The target is a type III secretion system chaperone from an unclassified Acidovorax.

Target sequence: MTDTAATRSALFDALRQAAGLFPVELDAQGACTLAFDQIAVHLQHDAAAHALTCFAVLGAVPSARREEVMAAMLRANRFWRGTGGATLSLDENEPASVLLTQRFDERVPGAPAEFVQAVERFVDHAQDWSTFLGGEPQGTAAQSLTAEAQGGMAFFHQRA

Starting nanobody, numbered sequentially along the chain: QVQLVESGGGVVQTGDSLMLSCTVSGHTSRIHAMGWFRQTPRKQREFVAAIRWSDGSTIYGNSVKGRFTVSRDNAKNMVYLRMNSLKPEDTAVYFCAVQRIVLDLPPNPSYYIYWGQGTQVTVSS

The two are predicted to dock like this:
Amino acid sequence: MTDTAATRSALFDALRQAAGLFPVELDAQGACTLAFDQIAVHLQHDAAAHALTCFAVLGAVPSARREEVMAAMLRANRFWRGTGGATLSLDENEPASVLLTQRFDERVPGAPAEFVQAVERFVDHAQDWSTFLGGEPQGTAAQSLTAEAQGGMAFFHQRA
Amino acid sequence: QVQLVESGGGVVQTGDSLMLSCTVSGHTSRIHAMGWFRQTPRKQREFVAAIRWSDGSTIYGNSVKGRFTVSRDNAKNMVYLRMNSLKPEDTAVYFCAVQRIVLDLPPNPSYYIYWGQGTQVTVSS
Repeated sequence: MTDTAATRSALFDALRQAAGLFPVELDAQGACTLAFDQIAVHLQHDAAAHALTCFAVLGAVPSARREEVMAAMLRANRFWRGTGGATLSLDENEPASVLLTQRFDERVPGAPAEFVQAVERFVDHAQDWSTFLGGEPQGTAAQSLTAEAQGGMAFFHQRA
Repeated sequence: QVQLVESGGGVVQTGDSLMLSCTVSGHTSRIHAMGWFRQTPRKQREFVAAIRWSDGSTIYGNSVKGRFTVSRDNAKNMVYLRMNSLKPEDTAVYFCAVQRIVLDLPPNPSYYIYWGQGTQVTVSS
């Protein structure tokens, strides 16, 4: 396959069909942002590499769990088993933000429906990792004494 | 989002058996493992048992090994904890939790990112 523009057009047609009412199109800078509940997923075309890069910013590394979080990220990256094929990384900030990234090579594309499934899988993993970064396990001594132990619900007021 | 609901808790006597169950709903397509944890007011959450979803392999905490059995029903998205030979020290709130992030070992509660609300088990003398 040597016509990557036609390949990319077919992939975006499939995304548009899956998204329904929302437009899905690369802008003049080759960028597109998709919103999935609390997660913004960015697509960036890299013409020189013949690739689409998918990425999401998941949150800052929590200072109290720094070693635990970084070790978990490295273990998940091993053979991409914990990321669904994407890569976890840190940016240059302090405290660092965690990114999830995945490249799609336009020269060896799968079927467009498989691309849609890959984006959905990417979002699913991004949501899980964002929850991992932001959530405290229910059961710290102070929090475990409350009558309303609601694992994973603290601080998210989305949709309500 | 994933919701977990425990059931089967209650008050029993030393030596009794009890079975807890946990139903998982919502985004259930990526369950890697299910775990049971327990908590008393003065202690950190203690690992009880876990079962890997794909092959049914199990891991038990030292205090319950040989007395408790974890099992699963993949078709119903349910996990069970059969507790035999109960002792007063088994008294706790029991939580089920799901691991969706695939990490090699261990039964670390931080790797279980969705939790149920818990069910009380009380073992009287």

Every structure and every effect on binding described here is predicted by computation, and none has been measured.

## Round 1: Leu105 to Met

Predicted binding after mutating the binder's Leu105 to Met is stronger. Neither side chain at this CDR3 position keeps a steady contact with the target. The binder shifts and its Leu103 loses touch with target Ala72, so the contacts do not explain the gain. This variant becomes the parent.

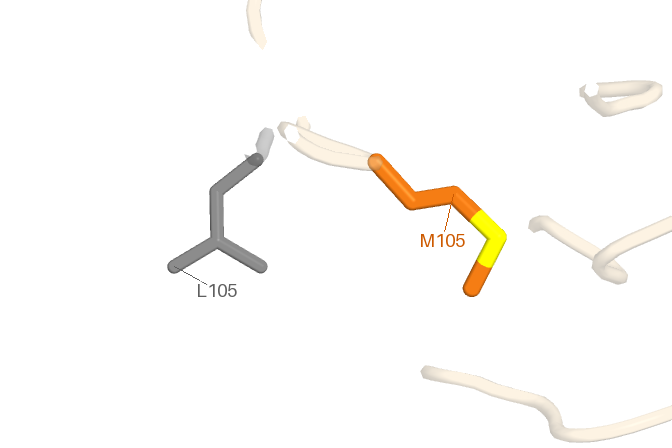
Leu105 to Met, with the old side chain gray and the new one orange; target residues, blue in the close-ups, are too distant to appear here. In every panel, a dashed line is a polar contact in that particular model; the text goes by what most predictions agree on, which may be fewer bonds.

## Round 2: Ser29 to Thr, Ile113 to Tyr

Following Ser29 to Thr and Ile113 to Tyr, predicted binding is greatly reduced. In the parent, Ser29 of CDR1 has no lasting contact, while Ile113 of CDR3 rests against target Asp128, Thr131 and Phe132. The variant cannot be placed reliably. A bulky ring may crowd that helical surface, although the mutations are not tested separately. Both are discarded.

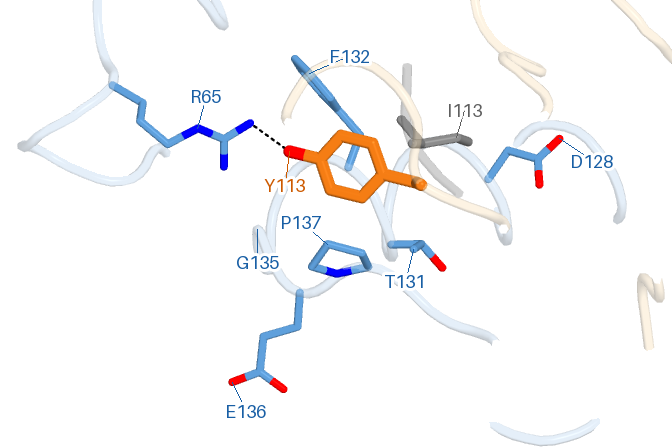
Ile113 to Tyr, near target Asp128, Thr131 and Phe132.

## Round 3: His27 to Arg, Val102 to Asp

Consider His27 to Arg with Val102 to Asp. Relative to the parent, predicted affinity is raised. In CDR1, His27 hydrogen-bonds to target Asp124, whereas the longer, positively charged arginine forms salt bridges with Asp124 and Asp128 and lies against Gln127. In CDR3, Asp102 keeps valine's packing on target Arg81 and adds a salt bridge to it. The binder's Tyr114 also gains a hydrogen bond to target Asp128, while its Arg30 stops packing on Asp124.

Each mutation supplies a charge opposite to that of its partners, so either or both may account for the gain. Both are carried forward.

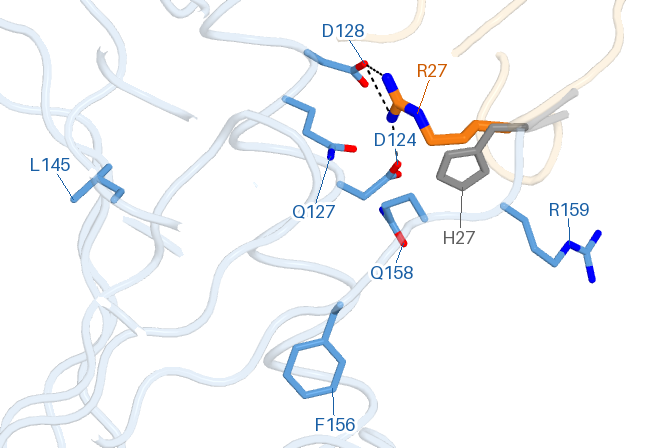
His27 to Arg, beside target Asp124, Gln127 and Asp128.

## Round 4: Ser110 to Glu

Introducing Ser110 to Glu should make binding about the same. The CDR3 serine hydrogen-bonds to target Glu68, while glutamate gives up that bond and only grazes target Arg65 and Phe132. The hydrogen bond therefore appears dispensable. The parent is retained.

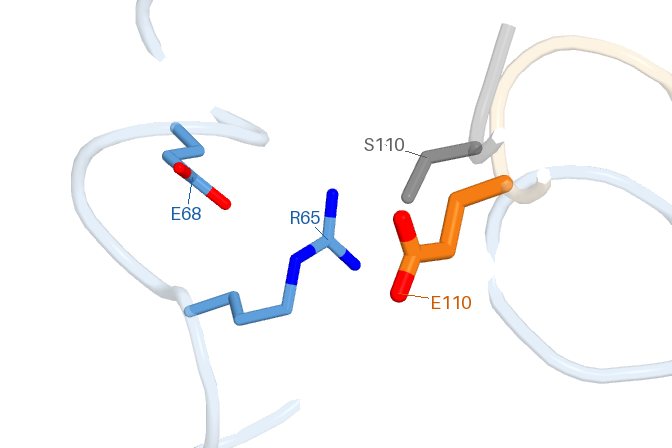
Ser110 to Glu, with target Arg65 and Glu68.

## Round 5: Pro107 to Ala, Ser110 to Pro, Ile113 to Val

The variant combining Pro107 to Ala, Ser110 to Pro and Ile113 to Val shows improved predicted binding. Position 107 has no stable contact before or after. Pro110 packs against target Glu68 in place of the hydrogen bond, and the shorter Val113 keeps target Thr131 and Phe132 but releases Asp128.

As the binder resettles, its Ile101 trades target Phe132 for Gly82, its Asp104 gains a salt bridge to Arg81, and its Tyr111 meets Ala72. Relocating a proline may reshape CDR3 favorably, but no single mutation can be credited. All three enter the parent.

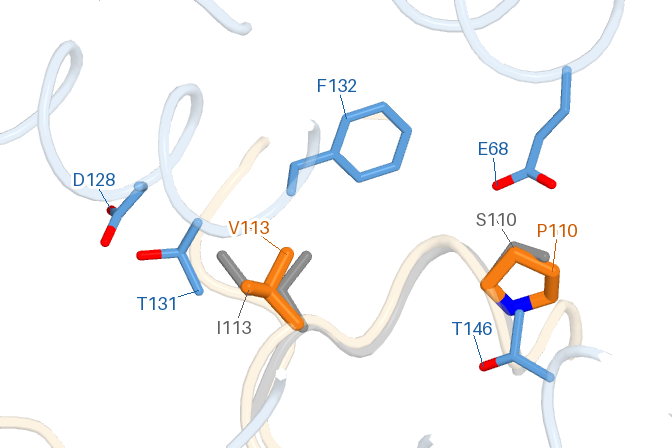
Ile113 to Val and Ser110 to Pro, with the old binder overlaid on the new pose, near target Glu68, Thr131 and Phe132.

## Round 6: Arg27 to Tyr, Ile59 to Val

Binding after Arg27 to Tyr and Ile59 to Val is predicted to be weaker. Tyrosine loses arginine's salt bridges to target Asp124 and Asp128 and its hydrogen bond to Gln127, and finds no steady partner. Position 59, in CDR2, makes no consistent contact in either form, so the missing charge is the likelier cause. Neither mutation is kept.

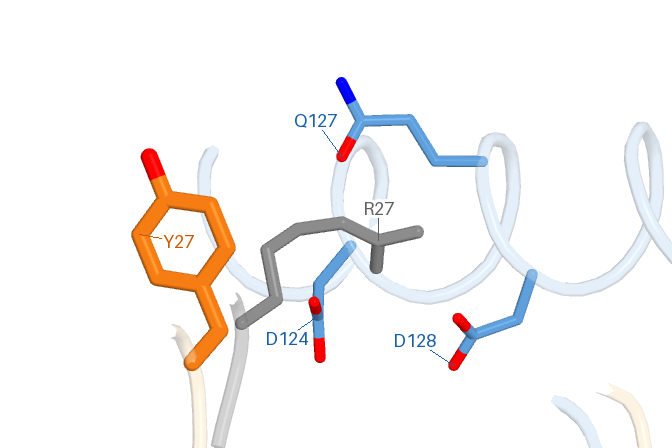
Arg27 to Tyr, facing target Asp124, Gln127 and Asp128.

## Round 7: Tyr114 to His

Following Tyr114 to His, modelled binding is reduced. The CDR3 tyrosine hydrogen-bonds to target Asp128 and packs against it and Thr131, whereas histidine merely brushes Thr131, probably because it is too short. In the shifted pose, the binder's Tyr111 and Trp115 reach target Phe132 and Gln138, respectively, but this does not compensate. Tyr114 stays.

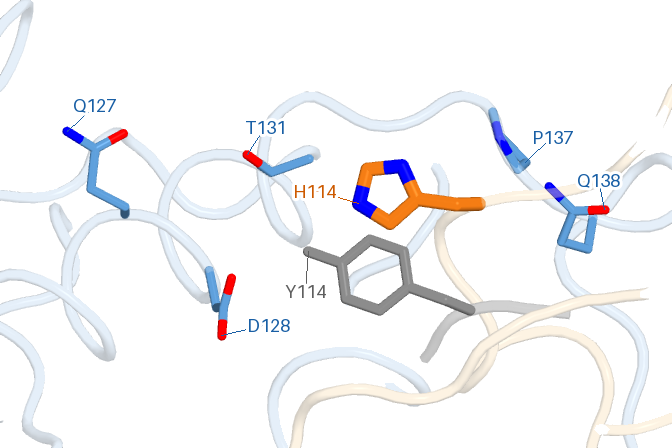
Tyr114 to His, near target Asp128 and Thr131.

## Round 8: Ala107 to Lys, Tyr111 to Glu, Val113 to Leu

With Ala107 to Lys, Tyr111 to Glu and Val113 to Leu, predicted affinity is sharply lowered. Tyr111 of CDR3 packs on target Ala72 and hydrogen-bonds to Arg75; glutamate does neither and places a negative charge near target Glu68. Leu113 exchanges target Thr131 for Asp128 while keeping Phe132, and Lys107 finds no partner. The binder moves, separating its Asp104 from target Arg81 and its Pro110 from Glu68. Repulsion is a plausible contributor, though it is not isolated. The parent stands.

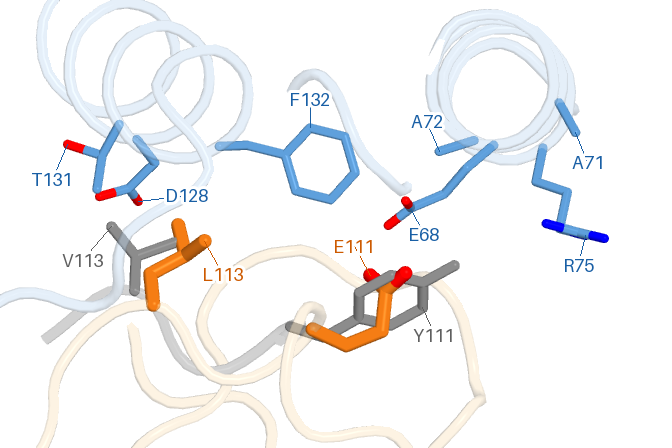
Val113 to Leu and Tyr111 to Glu, with target Glu68, Ala72, Arg75 and Phe132.

## Round 9: Ile59 to Pro, Arg100 to His, Asp104 to Leu

Adding Ile59 to Pro, Arg100 to His and Asp104 to Leu should make binding far weaker. In the parent's CDR3, Arg100 pairs with target Asp124 and Asp128, and Asp104 with target Arg78 and Arg81. No dependable pose emerges for the variant. Removing charge from both sites probably matters, although proline could also distort CDR2 from a position outside the interface. None is retained.

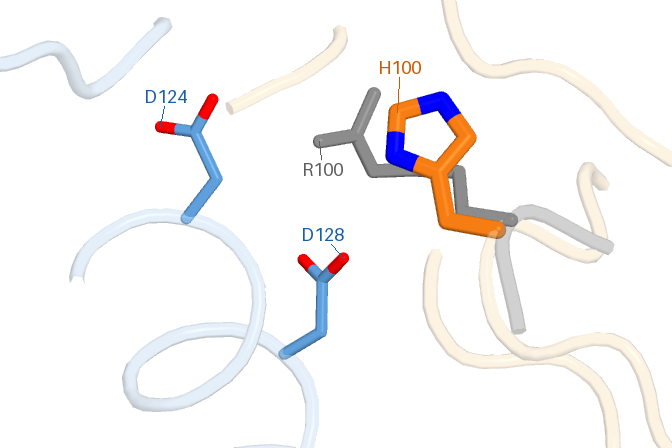
Arg100 to His, beside target Asp124 and Asp128.

## Round 10: Arg30 to Leu, Leu103 to Tyr, Val113 to Ala

The variant with Arg30 to Leu, Leu103 to Tyr and Val113 to Ala shows much poorer predicted binding. In the parent, Arg30 of CDR1 bridges to target Asp124 and Asp128, Leu103 of CDR3 sits against Ala72, Arg75 and Ala76, and Val113 covers Thr131 and Phe132. The variant's placement is too uncertain to interpret. Lost charge, added bulk and diminished packing could each contribute, and the parent is unchanged.

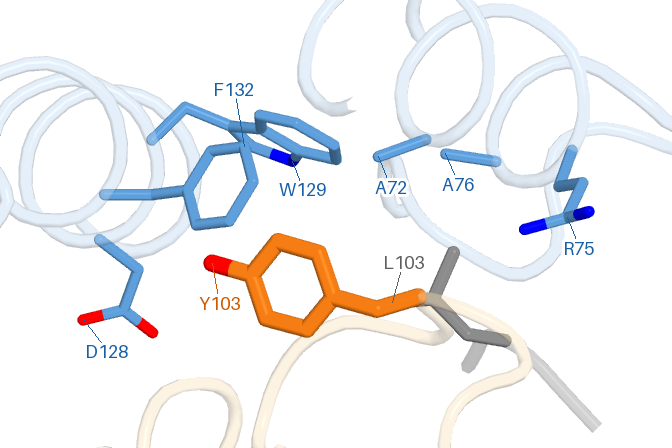
Leu103 to Tyr, near target Ala72, Arg75 and Ala76.

## Round 11: Arg27 to His, Asn108 to Phe

Predicted binding after Arg27 to His and Asn108 to Phe is much weaker. Histidine packs on and hydrogen-bonds to target Asp124, but arginine's salt bridges and its hold on target Gln127 are gone, and the pose changes. Neither residue at CDR3 position 108 engages the target steadily. As in round 6, the result suggests that position 27 benefits from a long, cationic side chain. Both mutations are dropped.

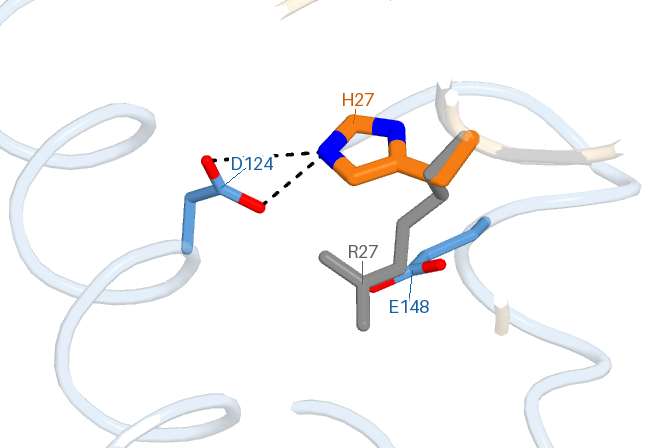
Arg27 to His, with the old binder overlaid on the new pose, near target Asp124 and Glu148.

## Round 12: Arg27 to His, Arg30 to Tyr, Tyr111 to Phe

Following Arg27 to His, Arg30 to Tyr and Tyr111 to Phe, computed binding falls steeply. These mutations remove both CDR1 arginines that pair with target Asp124 and Asp128, along with the hydroxyl of the tyrosine that bonds to target Arg75. No credible pose is found. The depleted positive charge is a likely cause, but the hydroxyl's share is unknown. The parent is kept.

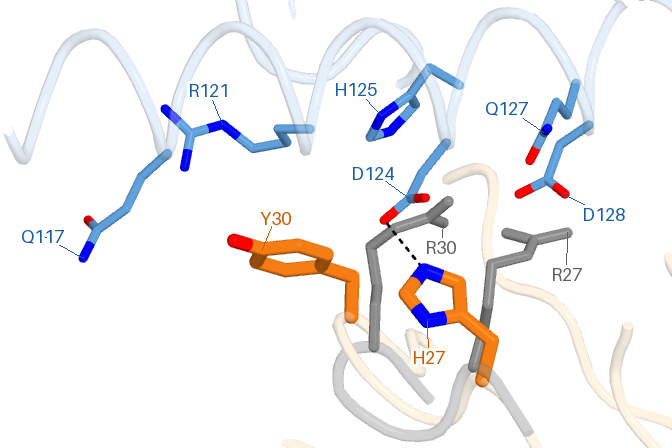
Arg30 to Tyr and Arg27 to His, facing target Asp124, His125 and Asp128.

## Round 13: Arg27 to His, Leu103 to Phe

Consider Arg27 to His with Leu103 to Phe. Predicted affinity is lowered substantially. His27 again contacts only target Asp124. In the altered pose, Phe103 keeps target Ala72 and reaches Trp129 but leaves Arg75 and Ala76. An aromatic ring may fit this site poorly, yet the loss of Arg27 could itself explain the decline. Neither is carried forward.

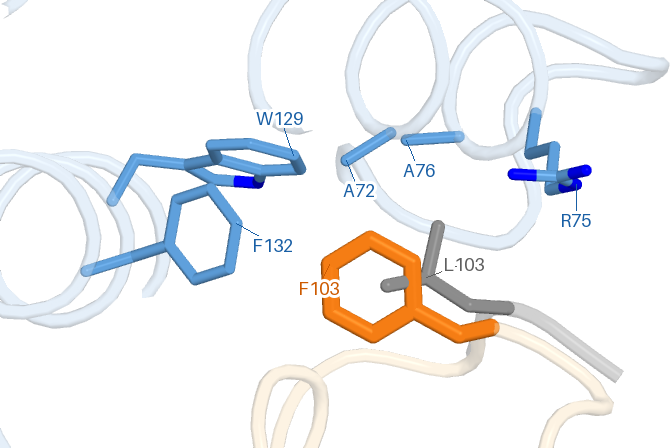
Leu103 to Phe, among target Ala72, Arg75, Ala76 and Trp129.

## Round 14: Thr58 to Ile, Ile101 to Met, Ala107 to Ser

Adding Thr58 to Ile, Ile101 to Met and Ala107 to Ser should leave binding essentially unchanged. Position 58 in CDR2 and position 107 remain without steady contacts. In CDR3, Met101 preserves isoleucine's packing on target Asp128 and Trp129 and exchanges Gly82 for Phe132 as the binder shifts. Another nonpolar side chain thus seems tolerated here. The parent remains in place.

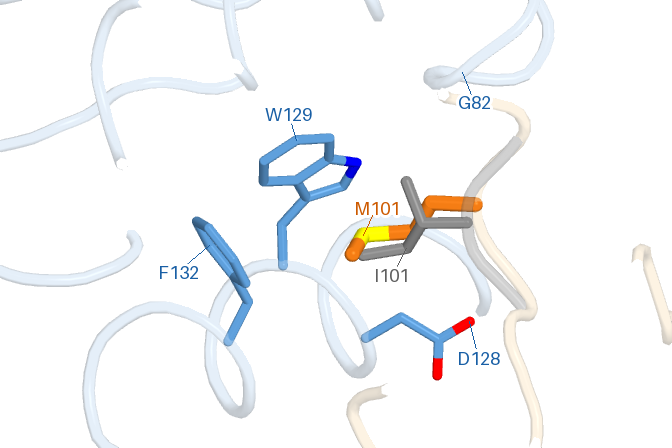
Ile101 to Met, with target Gly82, Asp128, Trp129 and Phe132.

## Round 15: Ile101 to His

The Ile101 to His variant shows greatly reduced predicted binding. Histidine still packs on target Asp128 and Trp129 and adds hydrogen bonds to Trp129 and the Gly82 backbone. The binder moves, its Ile59 and Pro106 meeting target Phe155 while its Arg27 stops packing on Gln127. Given the tolerance of methionine, the likely inference is that burying a polar ring costs more than its hydrogen bonds repay. Ile101 is retained.

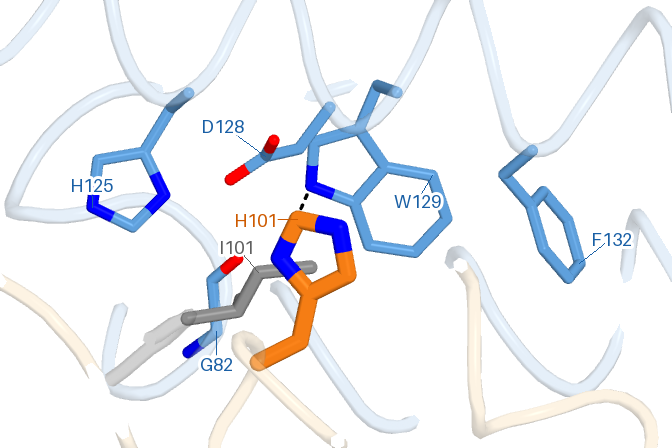
Ile101 to His, with target Gly82, Asp128 and Trp129.

## The resulting design

The best design is that of round 5, carrying His27 to Arg, Val102 to Asp, Leu105 to Met, Pro107 to Ala, Ser110 to Pro and Ile113 to Val. It is predicted to bind far better than the starting nanobody, with moderate confidence in the modelled interface.

Final sequence: QVQLVESGGGVVQTGDSLMLSCTVSGRTSRIHAMGWFRQTPRKQREFVAAIRWSDGSTIYGNSVKGRFTVSRDNAKNMVYLRMNSLKPEDTAVYFCAVQRIDLDMPANPPYYVYWGQGTQVTVSS

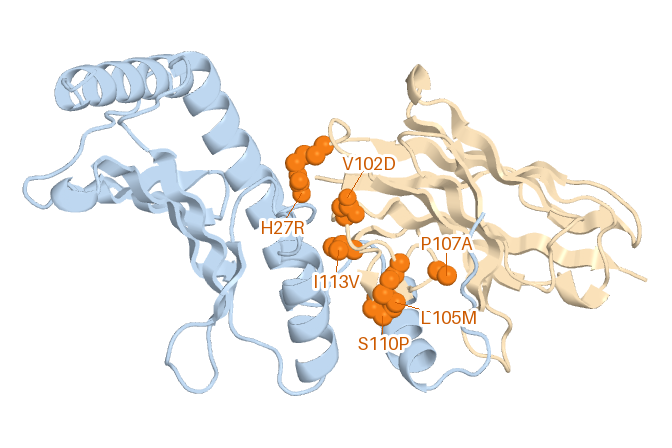
The final complex, with the target pale blue, the binder pale orange and the side chains that differ from the start as orange spheres.

The predictions favor a binder that complements two oppositely charged patches. Arginines at binder positions 27, 30 and 100 face the target's helical Asp124 and Asp128, supported by Tyr114, while aspartates at 102 and 104 meet the target's loop around Arg78 and Arg81.

Aliphatic side chains appear to suit the remaining core: isoleucine or methionine at 101 against target Trp129, leucine at 103 against Ala72, Arg75 and Ala76, and valine at 113 against Thr131 and Phe132. The binder's Met105, Pro110 and Tyr111 extend this contact along the target helix bearing Glu68 and Arg75.

The clearest substitutions to avoid, each tested alone, are histidine at 101 and at 114. Combined mutations also argue, less directly, against removing the paired charges, placing aromatic rings at 103 or 113, and putting an acidic residue at 111 beside target Glu68.